Designing a minibinder for a DUF3892 domain protein

The starting design is a 65-residue helical minibinder that rests its first and third helices against its target, a DUF3892 domain-containing protein from Gammaproteobacteria.

Target sequence: MADFYISGIRRDNAGQHIQYVKIIKAGNGGKDASINSRQFVAELINAGKTSFQTITYVNDKWVYGAMVHVIDGIYLTTDPNDTKRDNLGNLPTF

Starting design: SEEEESLSPIEMSKRMLRIIRHGLKRGKSEKEIMDTVFDNLPPSFAKLYRKQFEHLLAFAKAEQQ

Predicted complex (target, then binder):
Amino acid sequence: MADFYISGIRRDNAGQHIQYVKIIKAGNGGKDASINSRQFVAELINAGKTSFQTITYVNDKWVYGAMVHVIDGIYLTTDPNDTKRDNLGNLPTF
Amino acid sequence: SEEEESLSPIEMSKRMLRIIRHGLKRGKSEKEIMDTVFDNLPPSFAKLYRKQFEHLLAFAKAEQQ
Repeated sequence: MADFYISGIRRDNAGQHIQYVKIIKAGNGGKDASINSRQFVAELINAGKTSFQTITYVNDKWVYGAMVHVIDGIYLTTDPNDTKRDNLGNLPTF
Repeated sequence: SEEEESLSPIEMSKRMLRIIRHGLKRGKSEKEIMDTVFDNLPPSFAKLYRKQFEHLLAFAKAEQQ
């Protein structure tokens, strides 16, 4: 469905903003994950050519989550009706 | 190579982190690592990838500590 999947987050030292995300290809079991800054992902989404969806590993299966959007130009969120920044659900931290 | 000519931004970012990690492990300077990453890249890539390089360099340095 999406071009890429976000499977994990790393917040800044203050625990406030997502600083990095882990990105995987579907069907790869988490192998060859890439680490990307939030700003890089936001720039790709804003360019209109790359889509991202969250993904979680639950009960031994990968479960597709929500499409990722940009708010305020540089923050990521999955809630289409929520203005909260840096909210990708309950992704594991790395 | 063909991979370089067809790399998506995400795959370029993956290549970038691999170069950074390798260079840090071998004691290369940050300038040497940057030169390797950006060698032969078109100037149009600098805006998108320069900030990402800085973020990934910081990430990789934190991994080494």

All structures here are computed models, and the effects on binding are estimates that no experiment has checked.

On binder helix 1, Pro9 and Ile10 cover a hydrophobic patch formed by target Phe4, Ile23, Phe40, Leu44 and Phe52. Binder Ser13 hydrogen-bonds to target Asn36, and binder Lys14 to the backbone of target Asp32. On helix 3, binder Leu48 and Tyr49 lean on target Phe40, while binder Gln52 and His55 hydrogen-bond to target Ser37. Further along, binder Phe59 sits among target Arg10, Tyr20, Ile35 and Phe94.

Every substitution is in the binder. Each mutant is built from, and compared with, the working design, meaning the best one so far.

Mutant 1. Ile10 to Glu, Ser13 to Gln, Leu41 to Phe and Gln52 to Glu give what is predicted to be a far poorer binder than the working design. The mutant cannot be placed reliably on the target. A charge in the hydrophobic patch that Ile10 occupied is a plausible cost, but the substitutions cannot be judged separately here.

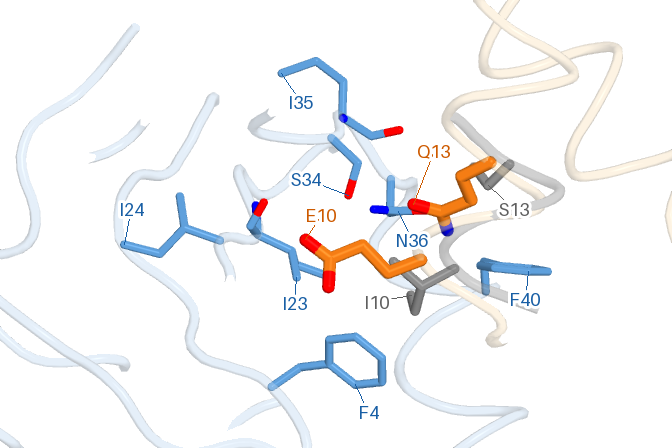
Ile10 to Glu and Ser13 to Gln, overlaid on the earlier pose near target Phe4, Ile23, Asn36 and Phe40, with old side chains gray, new ones orange and target residues blue. Each close-up shows one of several predicted models, with close polar atoms joined by dashes; the description keeps to bonds found in a majority of the models.

Mutant 2. Relative to the working design, Pro9 to Phe, Ser13 to Asn, Lys14 to Asn and Leu48 to Phe weaken the modelled association. Binder Phe9 spreads across the hydrophobic patch, but its neighbour Ile10 loses target Leu44 and Phe52, as though the two compete for room. Binder Asn13 keeps the hydrogen bond to target Asn36, whereas binder Asn14 lets go of target Asp32, and binder Phe48 of target Glu43.

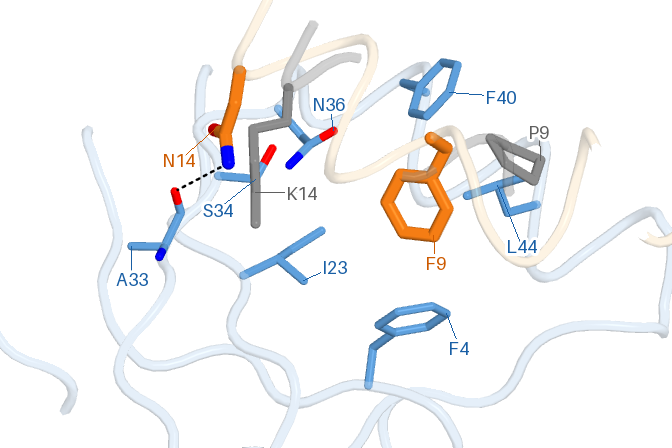
Pro9 to Phe and Lys14 to Asn, with target Phe4, Ile23, Ser34, Phe40 and Leu44.

Mutant 3. Phe59 to Val is expected to make the binder much looser. The ring lay against target Arg10, Tyr20, Ile35 and Phe94, and without it no dependable binding arrangement emerges. Valine is probably too short to span this partly aromatic site.

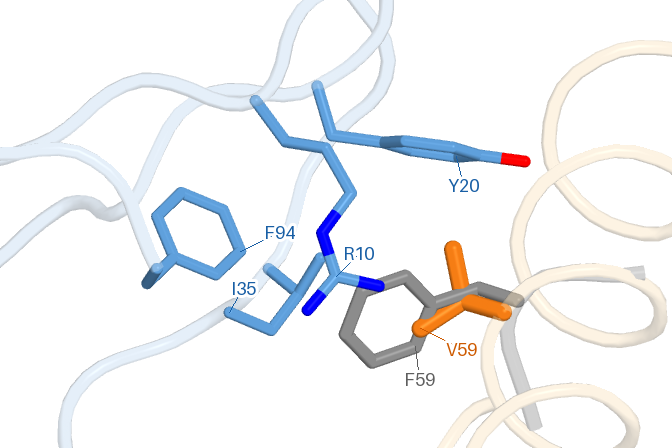
Phe59 to Val, overlaid on the earlier pose among target Arg10, Tyr20, Ile35 and Phe94.

Mutant 4. Leu56 to Tyr yields a far poorer binder in the prediction. The leucine rested on target Ile35, while the mutant's position is uncertain. A long, rigid tyrosine may not fit where helix 3 passes this target strand.

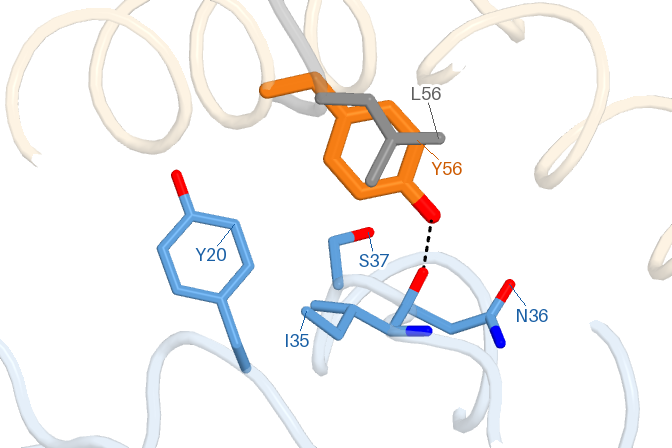
Leu56 to Tyr beside target Tyr20, Ile35, Asn36 and Ser37.

Mutant 5. Ile10 to Val weakens the predicted association. Valine still reaches target Phe4 and Phe52 but gives up target Ile23 and Leu44. Being one carbon smaller, it seems to fill the patch less completely in this pose.

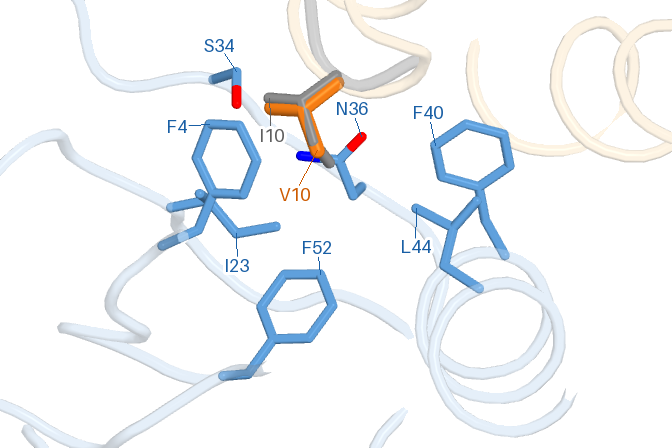
Ile10 to Val, with target Phe4, Ile23, Leu44 and Phe52.

Mutant 6. Phe59 to Met makes for a much looser binder, as modelled. No well-defined complex replaces the one in which the ring met target Tyr20 and its neighbours. Methionine is hydrophobic and fairly long, so the result suggests that the site also needs a flat, rigid shape.

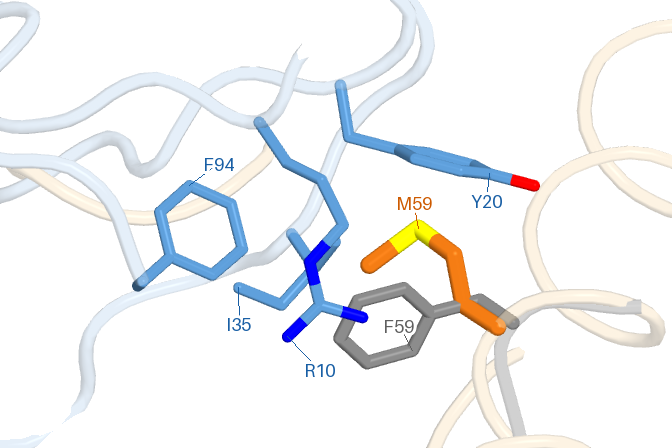
Phe59 to Met, overlaid on the earlier pose among target Arg10, Tyr20, Ile35 and Phe94.

Mutant 7. Ser13 to Tyr, Leu17 to Phe, Leu48 to Phe and Phe59 to Tyr are predicted to give a far poorer binder. All four original residues touched the target, and the mutant finds no convincing fit. Every replacement is bulkier, so crowding around target Ile35, Asn36 and Phe40 is a reasonable guess, though no single change can be blamed.

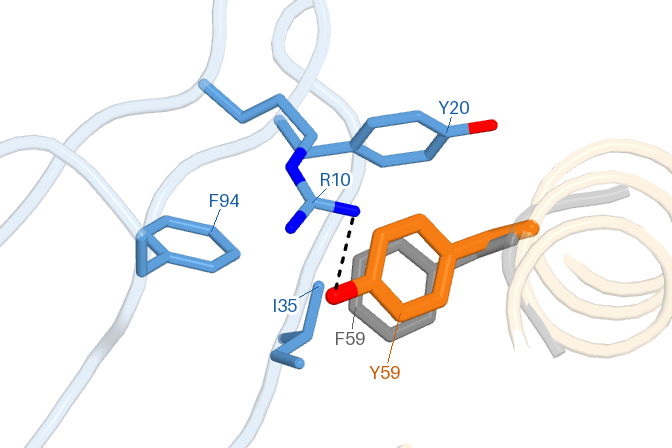
Phe59 to Tyr, with target Arg10, Tyr20, Ile35 and Phe94.

Mutant 8. Ile10 to Ala, Glu30 to Lys, Val37 to Ile and Phe38 to Ala greatly weaken the computed association, leaving the binder's placement unresolved. Alanine at position 10 removes most of the side chain that covered the hydrophobic patch. The other three positions lie on helix 2 and had no lasting target contact, so any effect of theirs may come through the binder's own fold.

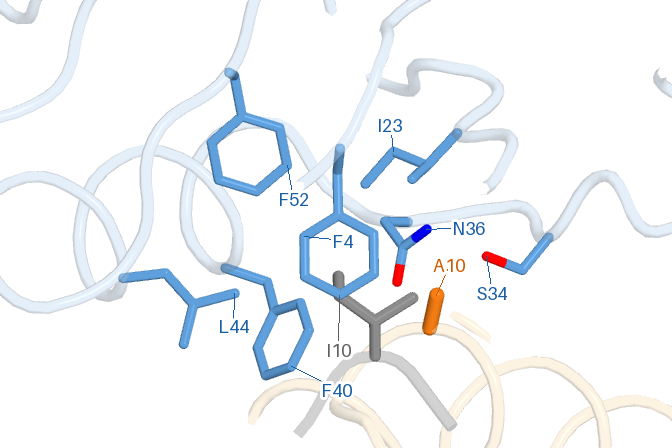
Ile10 to Ala near target Phe4, Ile23, Leu44 and Phe52.

Mutant 9. Ser13 to Gln, Phe45 to Asn, Lys51 to Glu and Gln52 to Glu are expected to make the binder much looser. Binder Ser13 and Gln52 both hydrogen-bonded to target Asn36, while the other two positions had little or no contact. The new complex is too uncertain to show which change does the damage.

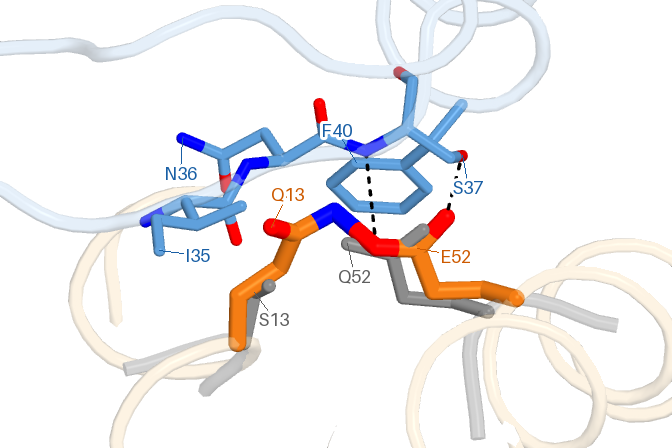
Gln52 to Glu and Ser13 to Gln, with target Ile35, Asn36, Ser37 and Phe40.

Mutant 10. Ile10 to Asn is predicted to be on par with the working design. The binder adopts a different pose, in which the asparagine hydrogen-bonds to target Ser37 instead of covering the hydrophobic patch. The tie therefore says little about whether that patch accepts a polar residue, and Ile10 stays.

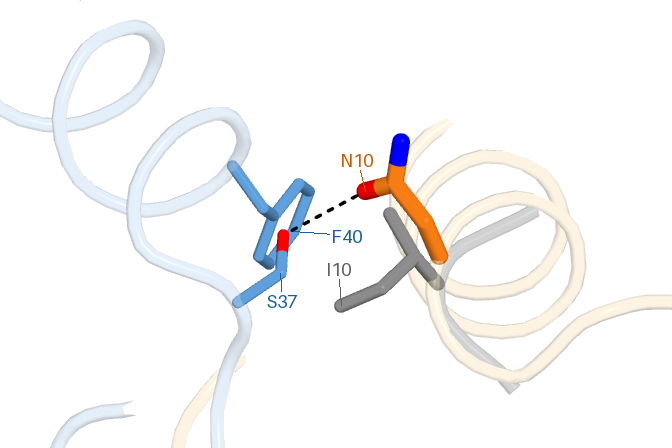
Ile10 to Asn, with the old binder overlaid on the new pose near target Ser37 and Phe40.

Mutant 11. Gln52 to Glu greatly strengthens the predicted association. Glutamate keeps the hydrogen bonds to target Asn36 and Ser37, including the one to the Ser37 backbone, stays against target Phe40, and now also nestles against that serine. Its carboxylate may be a better hydrogen-bond acceptor in nearly the same shape. Elsewhere, binder Lys14 gains a salt bridge to target Asp32, and the backbone of binder Phe59 bonds to target Tyr20. On the other hand, binder Ile10 loses target Leu44, and binder Glu11 comes near the like-charged target Asp32. This becomes the working design. Mutants 1 and 9 carried the same substitution, so their other changes, which in both include Ser13 to Gln, apparently masked its benefit.

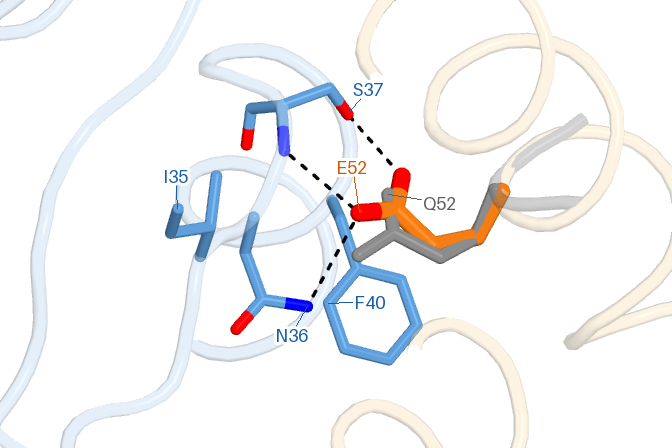
Gln52 to Glu beside target Ile35, Asn36, Ser37 and Phe40.

Mutant 12. Tyr49 to Val leaves the binder neither tighter nor looser in the model. Valine still touches target Phe40, suggesting that this contact does not require a ring. The working design keeps its tyrosine.

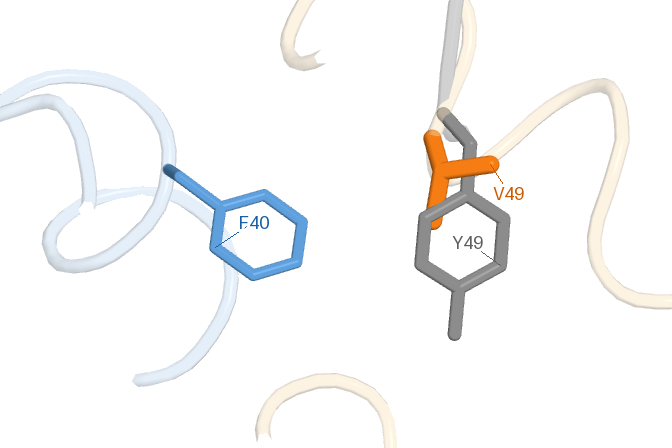
Tyr49 to Val next to target Phe40.

Mutant 13. Lys14 to Arg, Tyr49 to Phe, Glu52 to Met and Leu56 to Tyr produce a far poorer predicted binder, with no trustworthy placement. Methionine cannot reproduce the glutamate's hydrogen bonds to target Asn36 and Ser37, and tyrosine at position 56 was already costly alone. Either or both could account for the drop.

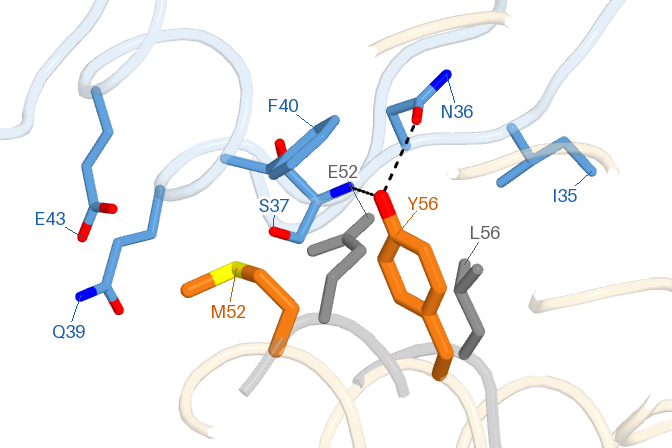
Glu52 to Met and Leu56 to Tyr, with target Ile35, Asn36, Ser37 and Phe40.

Mutant 14. Phe59 to Ile sharply weakens the modelled association. Isoleucine holds on to target Tyr20 and Ile35 but misses target Arg10 and Phe94, and the backbone hydrogen bond at this position disappears. Binder Leu17 also loses target Ile35. Together with valine and methionine, this points to a site that needs the breadth of the ring.

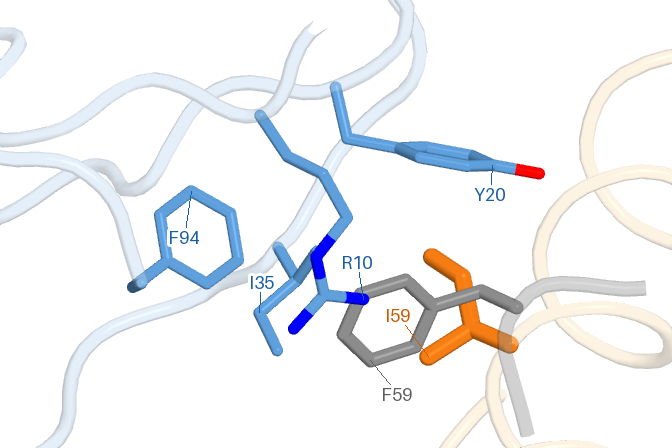
Phe59 to Ile among target Arg10, Tyr20, Ile35 and Phe94.

Mutant 15. Glu52 to Tyr, His55 to Val, Leu56 to Val and Ala58 to Trp are expected to make the binder far looser. The model settles on no clear complex. Binder Glu52 and His55 both hydrogen-bonded to target Ser37, so replacing them together probably strips helix 3 of its polar anchor.

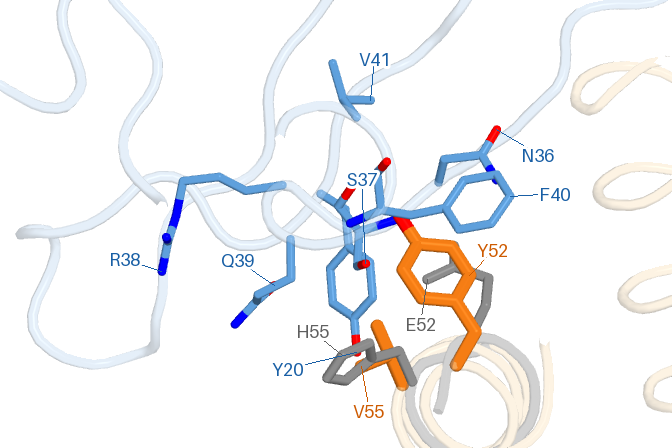
Glu52 to Tyr and His55 to Val, overlaid on the earlier pose near target Tyr20, Asn36, Ser37, Gln39 and Phe40.

Mutant 16. Pro9 to Leu, Thr36 to Ile, Glu54 to Lys and Ala62 to Glu give a better predicted binder than the working design. Binder Leu9 keeps target Phe40 and trades target Leu44 for Phe4, while binder Leu48 picks up that leucine. Binder Ile10 gains target Ile24, although the hydrogen bonds from binder Lys14 and the Phe59 backbone are lost. Binder Glu62 only grazes target Arg10 and Tyr20, and positions 36 and 54 make no regular contact. Rearranged hydrophobic packing may explain the gain, but no substitution is isolated. All four join the working design.

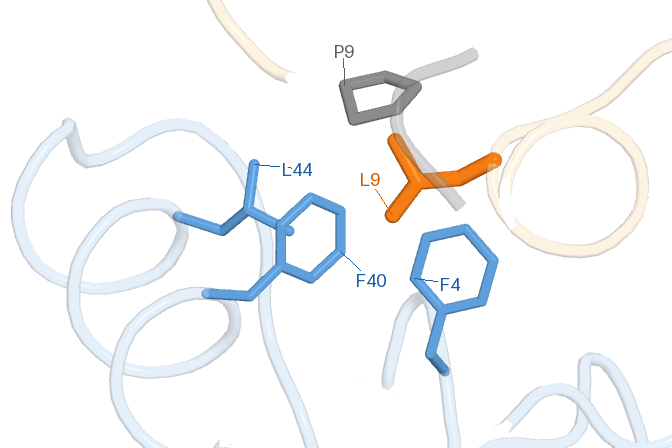
Pro9 to Leu, with target Phe4, Phe40 and Leu44.

Mutant 17. Leu9 to Val, Lys51 to Glu, Glu52 to Arg and Glu62 to Phe greatly weaken the computed association, and the binder has no reliable position. Arginine puts a long, positive hydrogen-bond donor where glutamate engaged target Asn36 and Ser37. Binder Glu51 might also repel target Glu43, though neither explanation is tested alone.

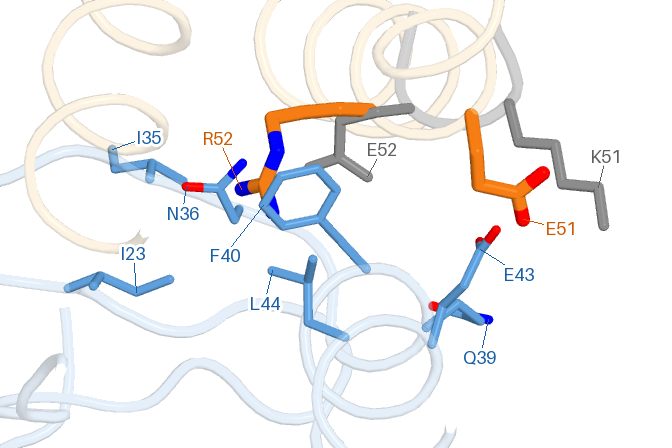
Glu52 to Arg and Lys51 to Glu, overlaid on the earlier pose near target Asn36, Gln39, Phe40 and Glu43.

Mutant 18. Tyr49 to Met is predicted to make the binder neither tighter nor looser. Methionine only brushes target Phe40, and binder Leu9 and Ile10 lose hydrophobic contacts. New interactions of binder Glu2 and Glu5 with target Lys49 may compensate, even as binder Glu3 approaches the like-charged target Asp3. The substitution is not kept.

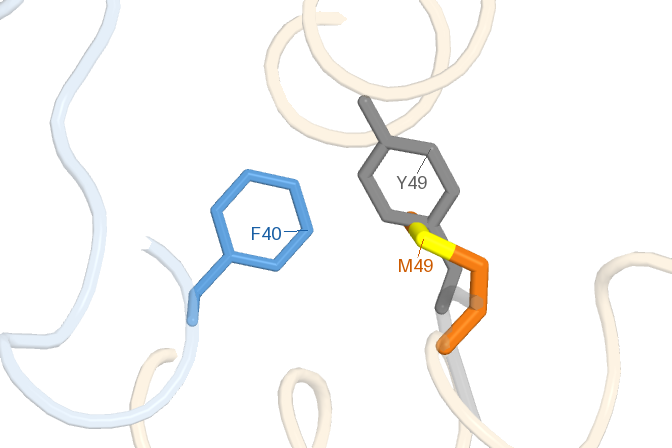
Tyr49 to Met next to target Phe40.

Mutant 19. Lys51 to Arg comes out level with the working design in predicted binding. Arginine forms a salt bridge with target Glu43, which the lysine hardly reached. Such a pair may gain little over contact with water, and the lysine stays.

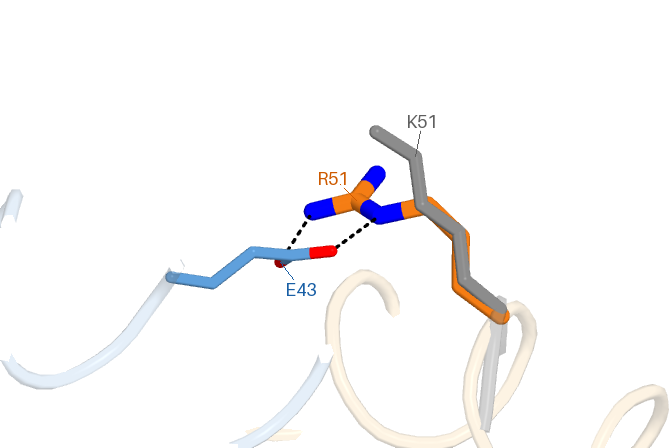
Lys51 to Arg beside target Glu43.

The best design overall is mutant 16, which is predicted to bind far better than the start and has a confidently modelled interface. It carries Gln52 to Glu together with Pro9 to Leu, Thr36 to Ile, Glu54 to Lys and Ala62 to Glu.

Final design: SEEEESLSLIEMSKRMLRIIRHGLKRGKSEKEIMDIVFDNLPPSFAKLYRKEFKHLLAFAKEEQQ

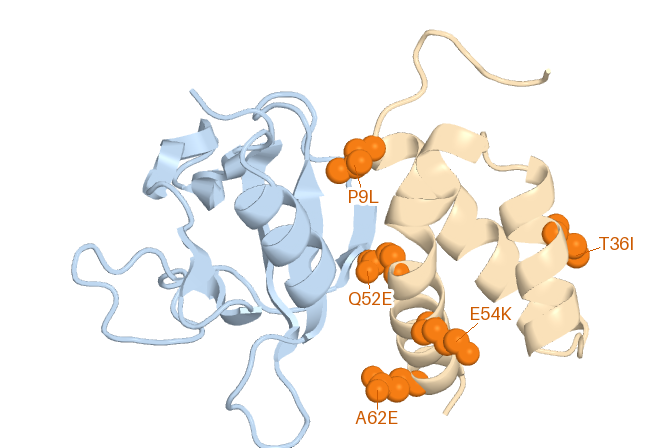
The whole final complex, with the target pale blue, the binder pale orange and the side chains that differ from the start as orange spheres.

For this target, the predictions favor a polar centre with hydrophobic packing on either side. At the centre, glutamate at binder position 52 hydrogen-bonds to target Asn36 and Ser37 and provides the clearest single gain. Binder Ser13 and His55 flank it, and binder Lys14 pairs with target Asp32, though none of these three is varied alone.

On one side, the models favor phenylalanine at binder position 59, against target Arg10, Tyr20, Ile35 and Phe94. On the other, they prefer isoleucine to valine at binder position 10, against target Phe4 and Ile23, while binder Leu9 and Leu48 cover target Phe40. There is more freedom at binder position 49, which accepts valine or methionine, and at position 51, which accepts arginine.

The changes to avoid, by these predictions, are valine, isoleucine or methionine at binder position 59 and tyrosine at position 56. Bulky residues at position 13, and methionine, tyrosine or arginine at position 52, also look risky, although that evidence comes only from combined substitutions.